# Refining a minibinder against a bacterial isochorismatase-like protein

We began with a helical minibinder of 65 residues, its first two helices resting against a largely loop-built surface of a bacterial isochorismatase-like domain-containing protein.

The target: MATIREGNKAALVVVDVQVGVVNEAWDAARIIGNIAHVVERARAENVPVLWVQHTDEELPTDSPQWQWVPELVPAADEPRIHKQFNSSFEQTSLAEELAVREVSHIVLAGAATNWCIRATAYAALERGYDLTLISDGHTTGTIELESGTTIEAAAIVKELNIAMQWLSYPGRTNNTARAEQIDFAQPGGAQ

The starting binder: RIPFDEFAEYVLARFENADPNNRGLISAFLRFMDQFREKGFFDELTPEQQERFLSAYERLRRLLS

Modelled complex:
């Protein structure tokens, strides 16, 4: 239970699942399907869903690549927050939208694992939220180095999942849950 | 940047390969396709892609009904 932040509600925060971000991401169809399932679960349980959408020179606002993937359609009453930096909190209304909904527990899904998801997850924990990362609800691309060596996307995904289970913070929890196992009423997922 | 043609092929493939038993996904795709037309993306499709779009739309509508 988060003891640093007031509130006792969960919210699902879906980050950057945009065509230009995930079109060549590792195992994207499965990951996107899992995210869509969690969104359906959140709606059915009256858990707020907040959508964070990235814009930069490679993702111009309103361009085809900027669009959400077809599997994910934000509802009219679900906040849509635009960001320009890696953390979803940086120069956005995310913290305010969470506060007005009395949220102390963030359930996080999206892309890319090593960039916006990592930045948002760490920012959430630093700000005192409980965090559940959907372990099969985030993805990224493989990094190719000049030497021809790669850092495999699947390894990047696994590393963040391990980190979210092993990090140590006082007065808040961090853990992972699979999309099928998420319990919005229990901070830290499957405790 | 993704060229429009790559974006079009990406979304069309998803519509055409939708699991006929996944009603939640079909509903999401129909909503996306309605927005796709409202945003003017349909007019940017080639005639062949437009035909695929309309065919997929009708198939998905029938599956949901």
């Amino acid at each position: 239970m988060a003891t640093i932040r007031e509130g006792n509600k969960a919210a699902l925060v879906v980050v950057d699942v945009q065509v230009g971000v995930v079109n060549e991401a590792w195992d994207a169809a499965r990951i996107i399907g899992n995210i869509a399932h969690v969104v359906e679960r959140a709606r059915a349980e009256n858990v707020p869903v907040l959508w964070v959408q990235h814009t930069d020179e490679e993702l111009p606002t309103d361009s085809p690549q900027w669009q959400w993937v077809p599997e994910l359609v934000p509802a009219a009453d679900e906040p849509r927050i635009h960001k320009q930096f890696n953390s979803s909190f940086e120069q956005t209304s995310l913290a305010e939208e969470l506060a007005v909904r009395e949220v102390s527990h963030i359930v996080l899904a999206g892309a890319a694992t090593n960039w916006c998801i990592r930045a948002t997850a760490y920012a959430a924990l630093e700000r005192g939220y409980d965090l559940t990362l959907i372990s099969d609800g985030h993805t990224t691309g493989t990094i190719e180095l000049e030497s021809g060596t790669t850092i495999e996307a699947a390894a990047i995904v696994k590393e963040l999942n391990i980190a979210m289970q092993w990090l140590s913070y006082p007065g808040r929890t961090n853990n992972t849950a699979r999309a099928e196992q998420i319990d919005f009423a229990q901070p830290g997922g499957a405790q | 940047r993704i060229p429009f043609d790559e974006f079009a092929e990406y979304v069309l493939a998803r519509f055409e390969n939708a699991d006929p038993n996944n009603r939640g996904l079909i509903s999401a795709f129909l909503r996306f396709m309605d927005q796709f037309r409202e945003k003017g993306f349909f007019d940017e499709l080639t005639p062949e892609q437009q035909e695929r779009f309309l065919s997929a739309y009708e198939r998905l509508r029938r599956l949901l009904s």

The binder's Phe4, Phe7 and Phe41 gathered around target Pro64, while its Val11, Phe15, Phe29 and Phe32 surrounded target Pro70. Beside them, binder Arg14 formed a salt bridge with target Glu71.

None of these binders was made or assayed; every structure and outcome was computed. Each design was built from, and compared with, the best one so far, which we'll call the reference.

## 1. Phe29→Val and Arg31→Leu

On the binder's second helix, Phe29 lay against target Pro70 and Glu71, and Arg31 touched target Val73, close to the like-charged Arg43. Replacing both was predicted to weaken binding. No reliable pose emerged, but valine may have been too short to fill the ring's place.

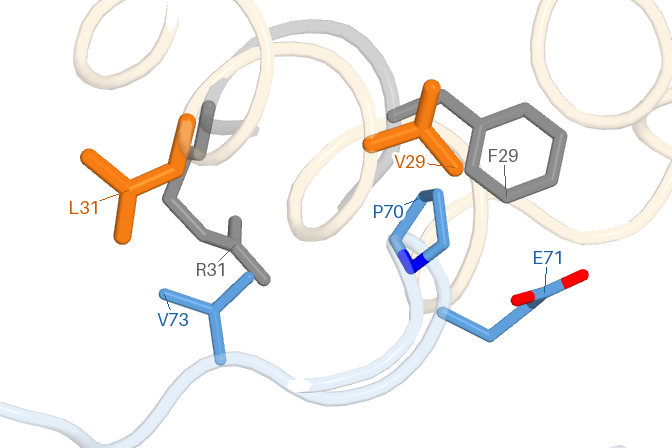
Phe29→Val and Arg31→Leu, with old side chains gray, new ones orange, and target Pro70, Glu71 and Val73 blue. Throughout, dashed lines are the polar contacts of just the one model drawn; the text follows the consensus of the predictions, so the two can differ.

## 2. Arg14→Tyr and Phe41→Met

Besides its salt bridge, Arg14 on the first helix touched target Pro70. Phe41, in a binder loop, met target Pro64 and Gln67. Predicted binding was much weaker, and the binder's placement was uncertain. Losing the charge pair was a plausible cause, though either replacement could have contributed.

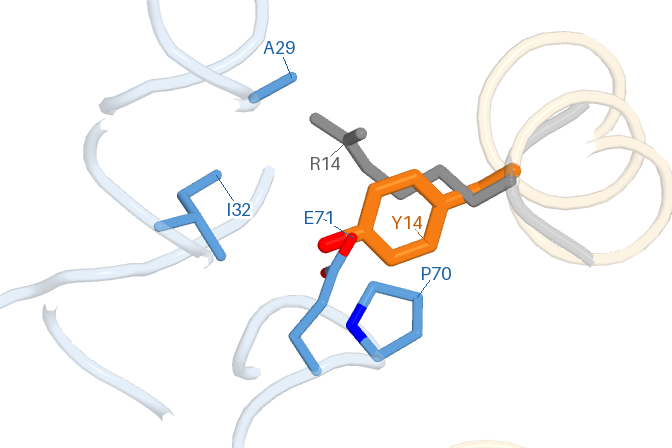
Arg14→Tyr, laid onto the reference's pose, with target Ala29, Ile32, Pro70 and Glu71.

## 3. Arg1→Ala and Arg14→Glu

At the binder's tip, Arg1 hydrogen-bonded to the backbone of target Glu57, while Arg14 paired with target Glu71. These replacements were predicted to weaken binding greatly. With no dependable structure, we could only suspect repulsion between the two glutamates, perhaps compounded by the missing hydrogen bond.

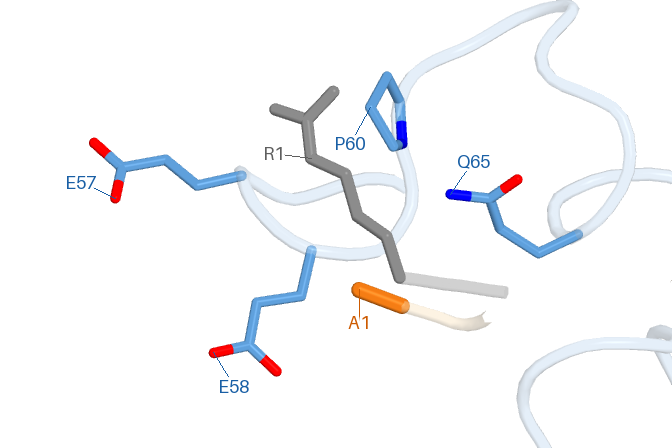
Arg1→Ala with target Glu57, Glu58, Pro60 and Gln65.

## 4. Phe32→Met

Phe32 reached from the second helix to target Val69 and Pro70. With methionine there, predicted binding was far weaker, and no convincing pose appeared. Both side chains are hydrophobic, so shape or flexibility probably made the difference.

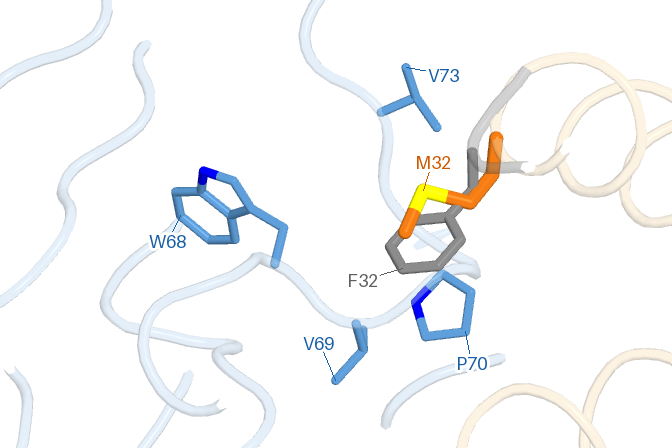
Phe32→Met with target Trp68, Val69, Pro70 and Val73.

## 5. Phe4→Leu

Early in the first helix, Phe4 leaned on target Pro64. Leucine was predicted to weaken binding sharply, and the complex could not be modelled with confidence. Aromatic faces stack well against proline rings, something leucine may have been unable to reproduce.

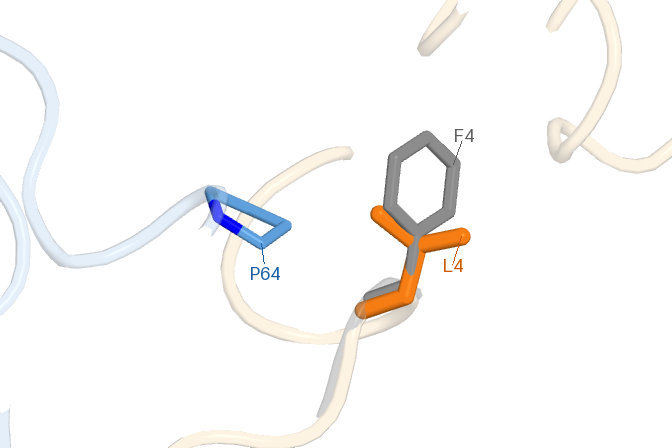
Phe4→Leu beside target Pro64.

## 6. Phe4→Glu

Here the same ring on target Pro64 gave way to an acid. Predicted binding was again much weaker, with no trustworthy pose. Taken with leucine, this suggested that the ring mattered in this reference, whether for contact or for the binder's own fold.

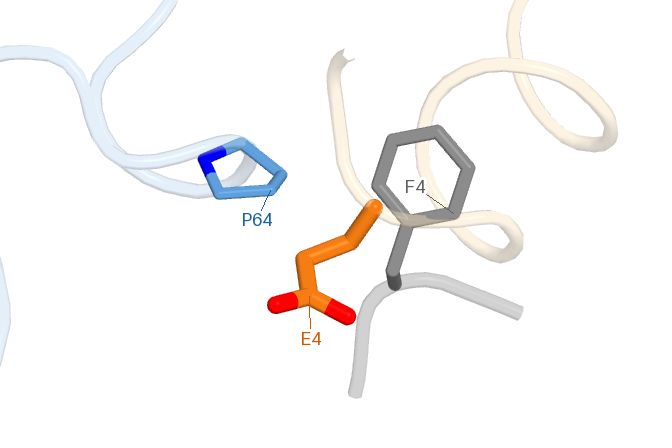
Phe4→Glu beside target Pro64.

## 7. Gly24→Ser and Lys39→Trp

At opposite ends of the second helix, Gly24 grazed target Glu40 and Lys39 hydrogen-bonded to target Gln67. The pair was predicted to weaken binding greatly, leaving the placement unresolved. A bulky indole may have fitted the polar contact poorly, but serine's share was unknown.

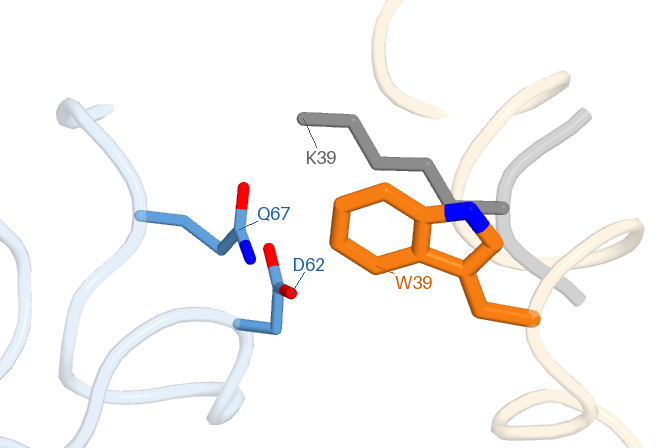
Lys39→Trp with target Asp62 and Gln67.

## 8. Phe29→Tyr and Gln35→Arg

Phe29 covered target Pro70 and Glu71; farther along the same helix, Gln35 just brushed target Val73. Predicted binding was about the same, and the reference stayed. Tyr29 kept the packing and added a hydrogen bond to target Glu71, while Arg35 found no steady partner. Binder Lys39 lost its bond to target Gln67, possibly cancelling the gain.

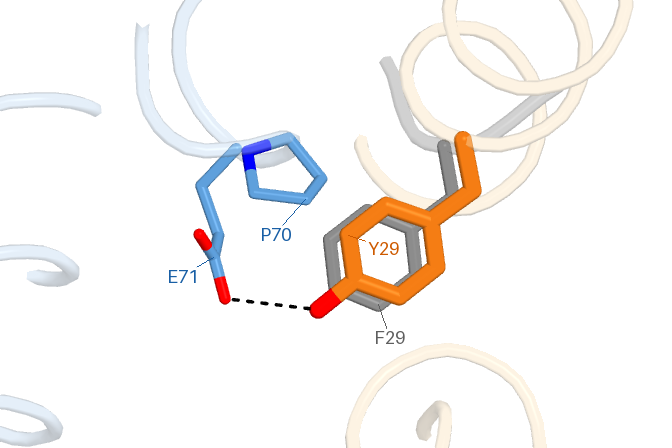
Phe29→Tyr with target Pro70 and Glu71.

## 9. Phe7→Arg and Leu25→Val

Phe7, on the first helix, sat against target Val19 and Pro64, and Leu25, on the second, against target Glu71. Predicted binding came out weaker, without a clear pose. Placing a charge on a nonpolar patch was a likely cost, although the shorter valine could also have lost contact.

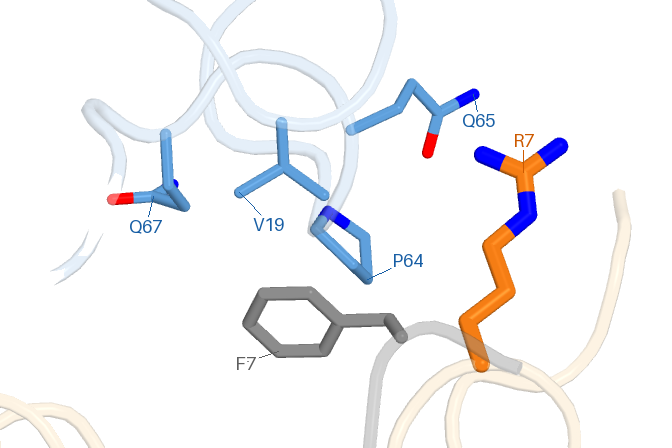
Phe7→Arg, laid onto the reference's pose, with target Val19, Pro64, Gln65 and Gln67.

## 10. Ile2→Met

In the binder's opening loop, Ile2 nestled against target Val19, Asn23 and Gln65. This single replacement was predicted to strengthen binding greatly, and the design became the reference.

Met2 touched the same residues. Elsewhere, binder Phe7 gained target Gln67, and binder Glu6 drew near the like-charged target Glu24. Those contacts hardly explained so large a gain; perhaps the unbranched, flexible methionine let the binder settle more snugly.

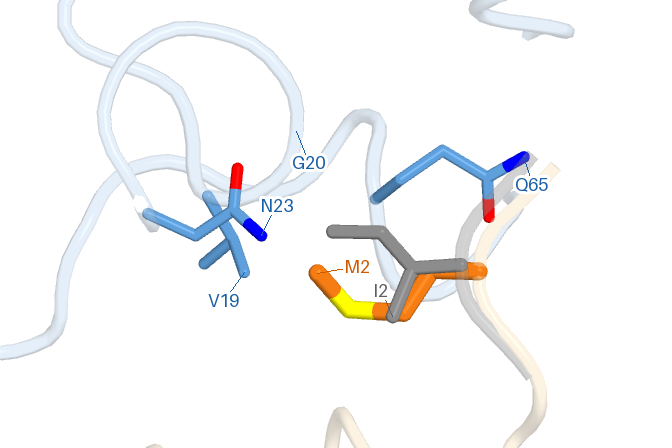
Ile2→Met with target Val19, Gly20, Asn23 and Gln65.

## 11. Val11→Glu and Phe32→Ile

Val11 and Phe32 met target Pro70 from different helices, and Phe32 also touched target Val69. Predicted binding was far weaker. The binder took a different pose, with Glu11 against the like-charged target Glu96, and Ile32 on target Glu96 and Glu97. An acid in the hydrophobic cluster may have dislodged it, though isoleucine could share the blame.

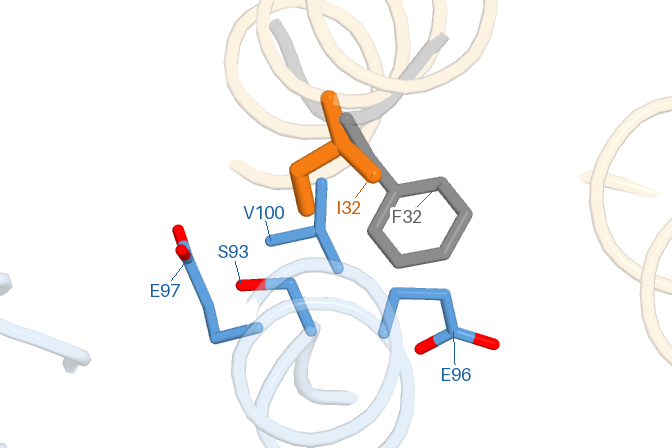
Phe32→Ile, with the old binder laid onto the new pose, near target Ser93, Glu96, Glu97 and Val100.

## 12. Ala28→Ile and Phe29→Leu

On the second helix, Ala28 only skimmed target Pro70, Glu71 and Val73, while its neighbour Phe29 pressed on the first two. Together the replacements were predicted to weaken binding. Ile28 packed against target Glu71 and Val73, and binder Phe32 also gained Val73, but Leu29 lost Glu71. The added packing apparently did not make up for the ring.

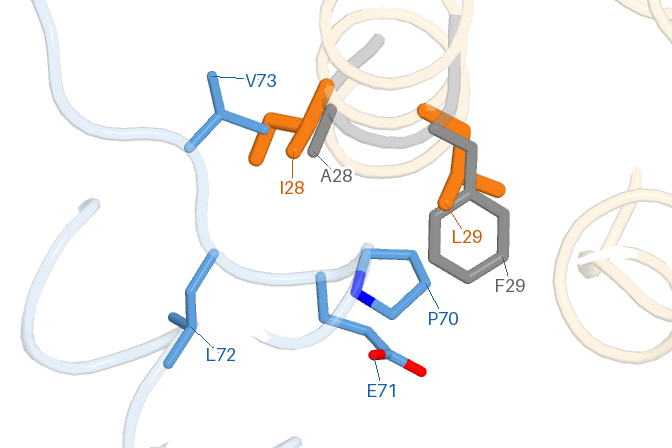
Ala28→Ile and Phe29→Leu with target Pro70, Glu71, Leu72 and Val73.

## 13. Met2→Leu and Glu44→Arg

Met2 spanned target Val19, Asn23 and Gln65, whereas Glu44, in a binder loop, had no lasting contact. Predicted binding was weaker. Leu2 kept only target Gln65, Arg44 scarcely reached target Pro64, and binder Phe7 lost target Gln67. As with isoleucine, a branched side chain seemed to fit less well than methionine, although Arg44's effect could not be separated.

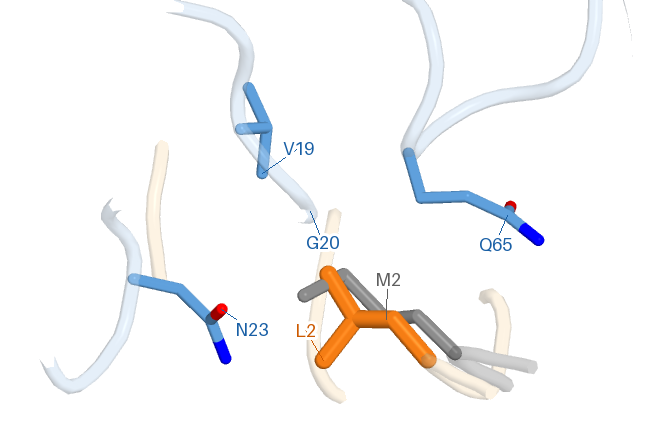
Met2→Leu with target Val19, Gly20, Asn23 and Gln65.

## 14. Phe7→Leu

In the reference, Phe7 bridged target Val19, Pro64 and Gln67. Leucine alone was predicted to weaken binding severely, and it yielded no credible pose. Covering that patch probably took a broad ring as well as hydrophobicity.

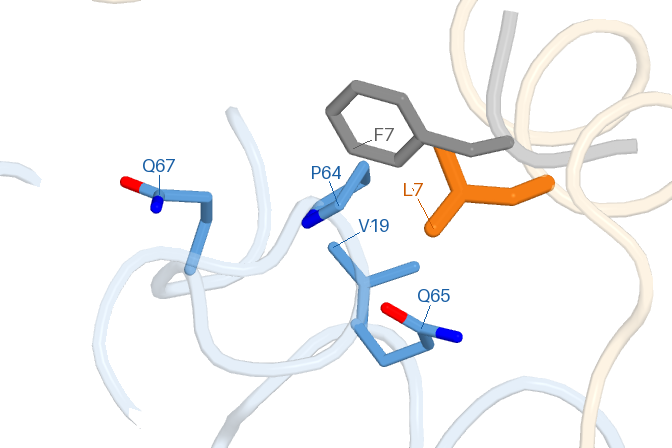
Phe7→Leu with target Val19, Pro64, Gln65 and Gln67.

## 15. Phe29→Tyr and Phe32→Ala

Both rings rested on target Pro70, with Phe29 extending to target Glu71 and Phe32 to target Val69. Predicted binding was stronger, so both replacements joined Met2 in the reference.

Tyr29 hydrogen-bonded to target Glu71, Ala32 kept only target Pro70, and the binder's Phe4 and Phe41 left target Pro64. Remember that tyrosine had brought no net gain alongside Arg35, and that Met32 had been costly. A small alanine might have given tyrosine room to settle, but neither replacement could be credited alone.

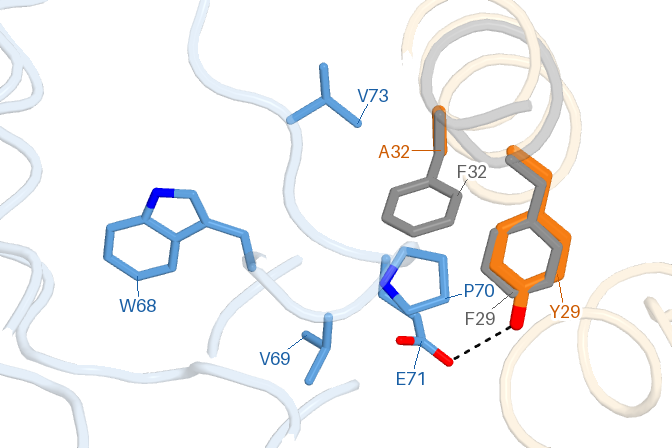
Phe29→Tyr and Phe32→Ala with target Trp68, Val69, Pro70, Glu71 and Val73.

## 16. Arg1→Ser and Gly24→Ile

By now Arg1 formed a salt bridge with target Glu58, while Gly24 still made only glancing contact with target Glu40. Replacing them was predicted to strengthen binding, and both replacements were carried forward.

Ser1 lightly touched target Gln65, Ile24 packed against target Glu40, and the binder's Arg14 and Ala28 gained packing on target Glu71. Isoleucine may have extended the interface and steadied the helix relative to glycine, though serine's contribution remained open.

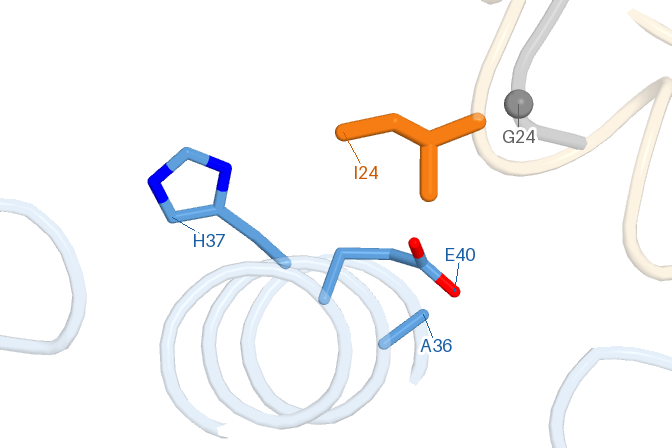
Gly24→Ile with target Ala36, His37 and Glu40.

## 17. Phe7→Trp and Arg61→Glu

Phe7 lay across target Val19, Pro64 and Gln67; Arg61, on the third helix, had no regular target partner. Predicted binding was essentially unchanged, and neither replacement was kept. Trp7 held target Pro64 and Gln67 but lost Val19. Binder Met2 gained target Pro64 and a backbone hydrogen bond to Gln65, while the binder's Lys39 and Phe41 released target Gln67. Such gains and losses may simply have balanced.

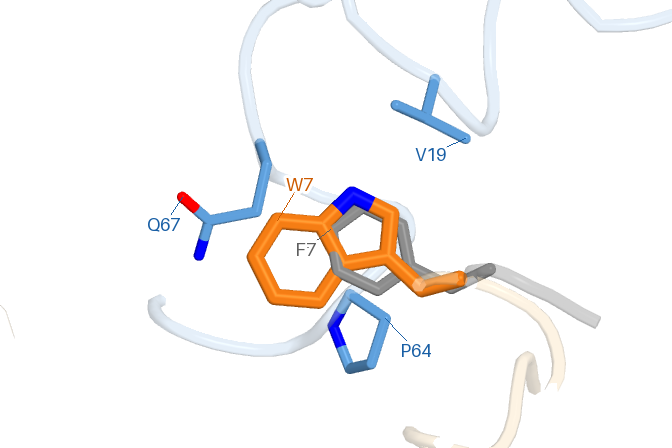
Phe7→Trp with target Val19, Pro64 and Gln67.

## What this target wants

Design 16 was the best overall, carrying Arg1→Ser, Ile2→Met, Gly24→Ile, Phe29→Tyr and Phe32→Ala. Its interface was modelled confidently, and its predicted binding was far stronger than the starting design's.

Its sequence: SMPFDEFAEYVLARFENADPNNRILISAYLRAMDQFREKGFFDELTPEQQERFLSAYERLRRLLS

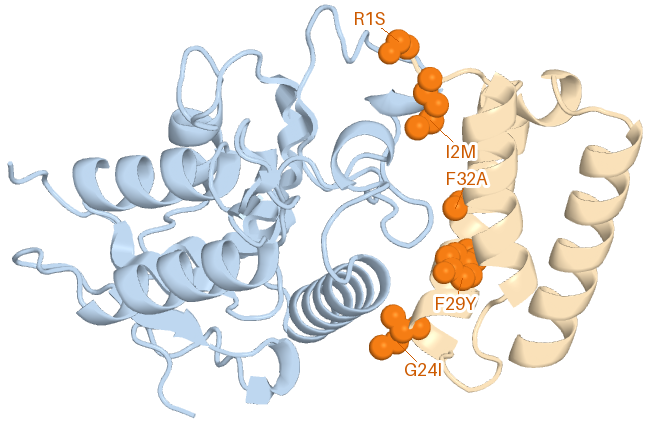
The whole final complex, with the target pale blue, the binder pale orange, and side chains that differ from the start as orange spheres.

Around target Val19, Pro64 and Gln65, the predictions favored methionine at binder position 2 and an aromatic ring at position 7. Around target Pro70 and Glu71, they favored designs keeping the binder's nonpolar Val11, positive Arg14 and a ring at position 29, best as tyrosine paired with Ala32. At the edges, they favored Ile24 against target Glu40, in company with Ser1, while binder Lys39 and Phe41 stayed on target Gln67.

They disfavored trading the binder's rings at positions 4 and 7 for leucine, even though Phe4 no longer packed on the target in the best design, and they disfavored methionine at position 32. Designs that put a charge at binder position 4, 7 or 11, or removed Arg14, also had weaker predicted binding, though most of those carried a second replacement.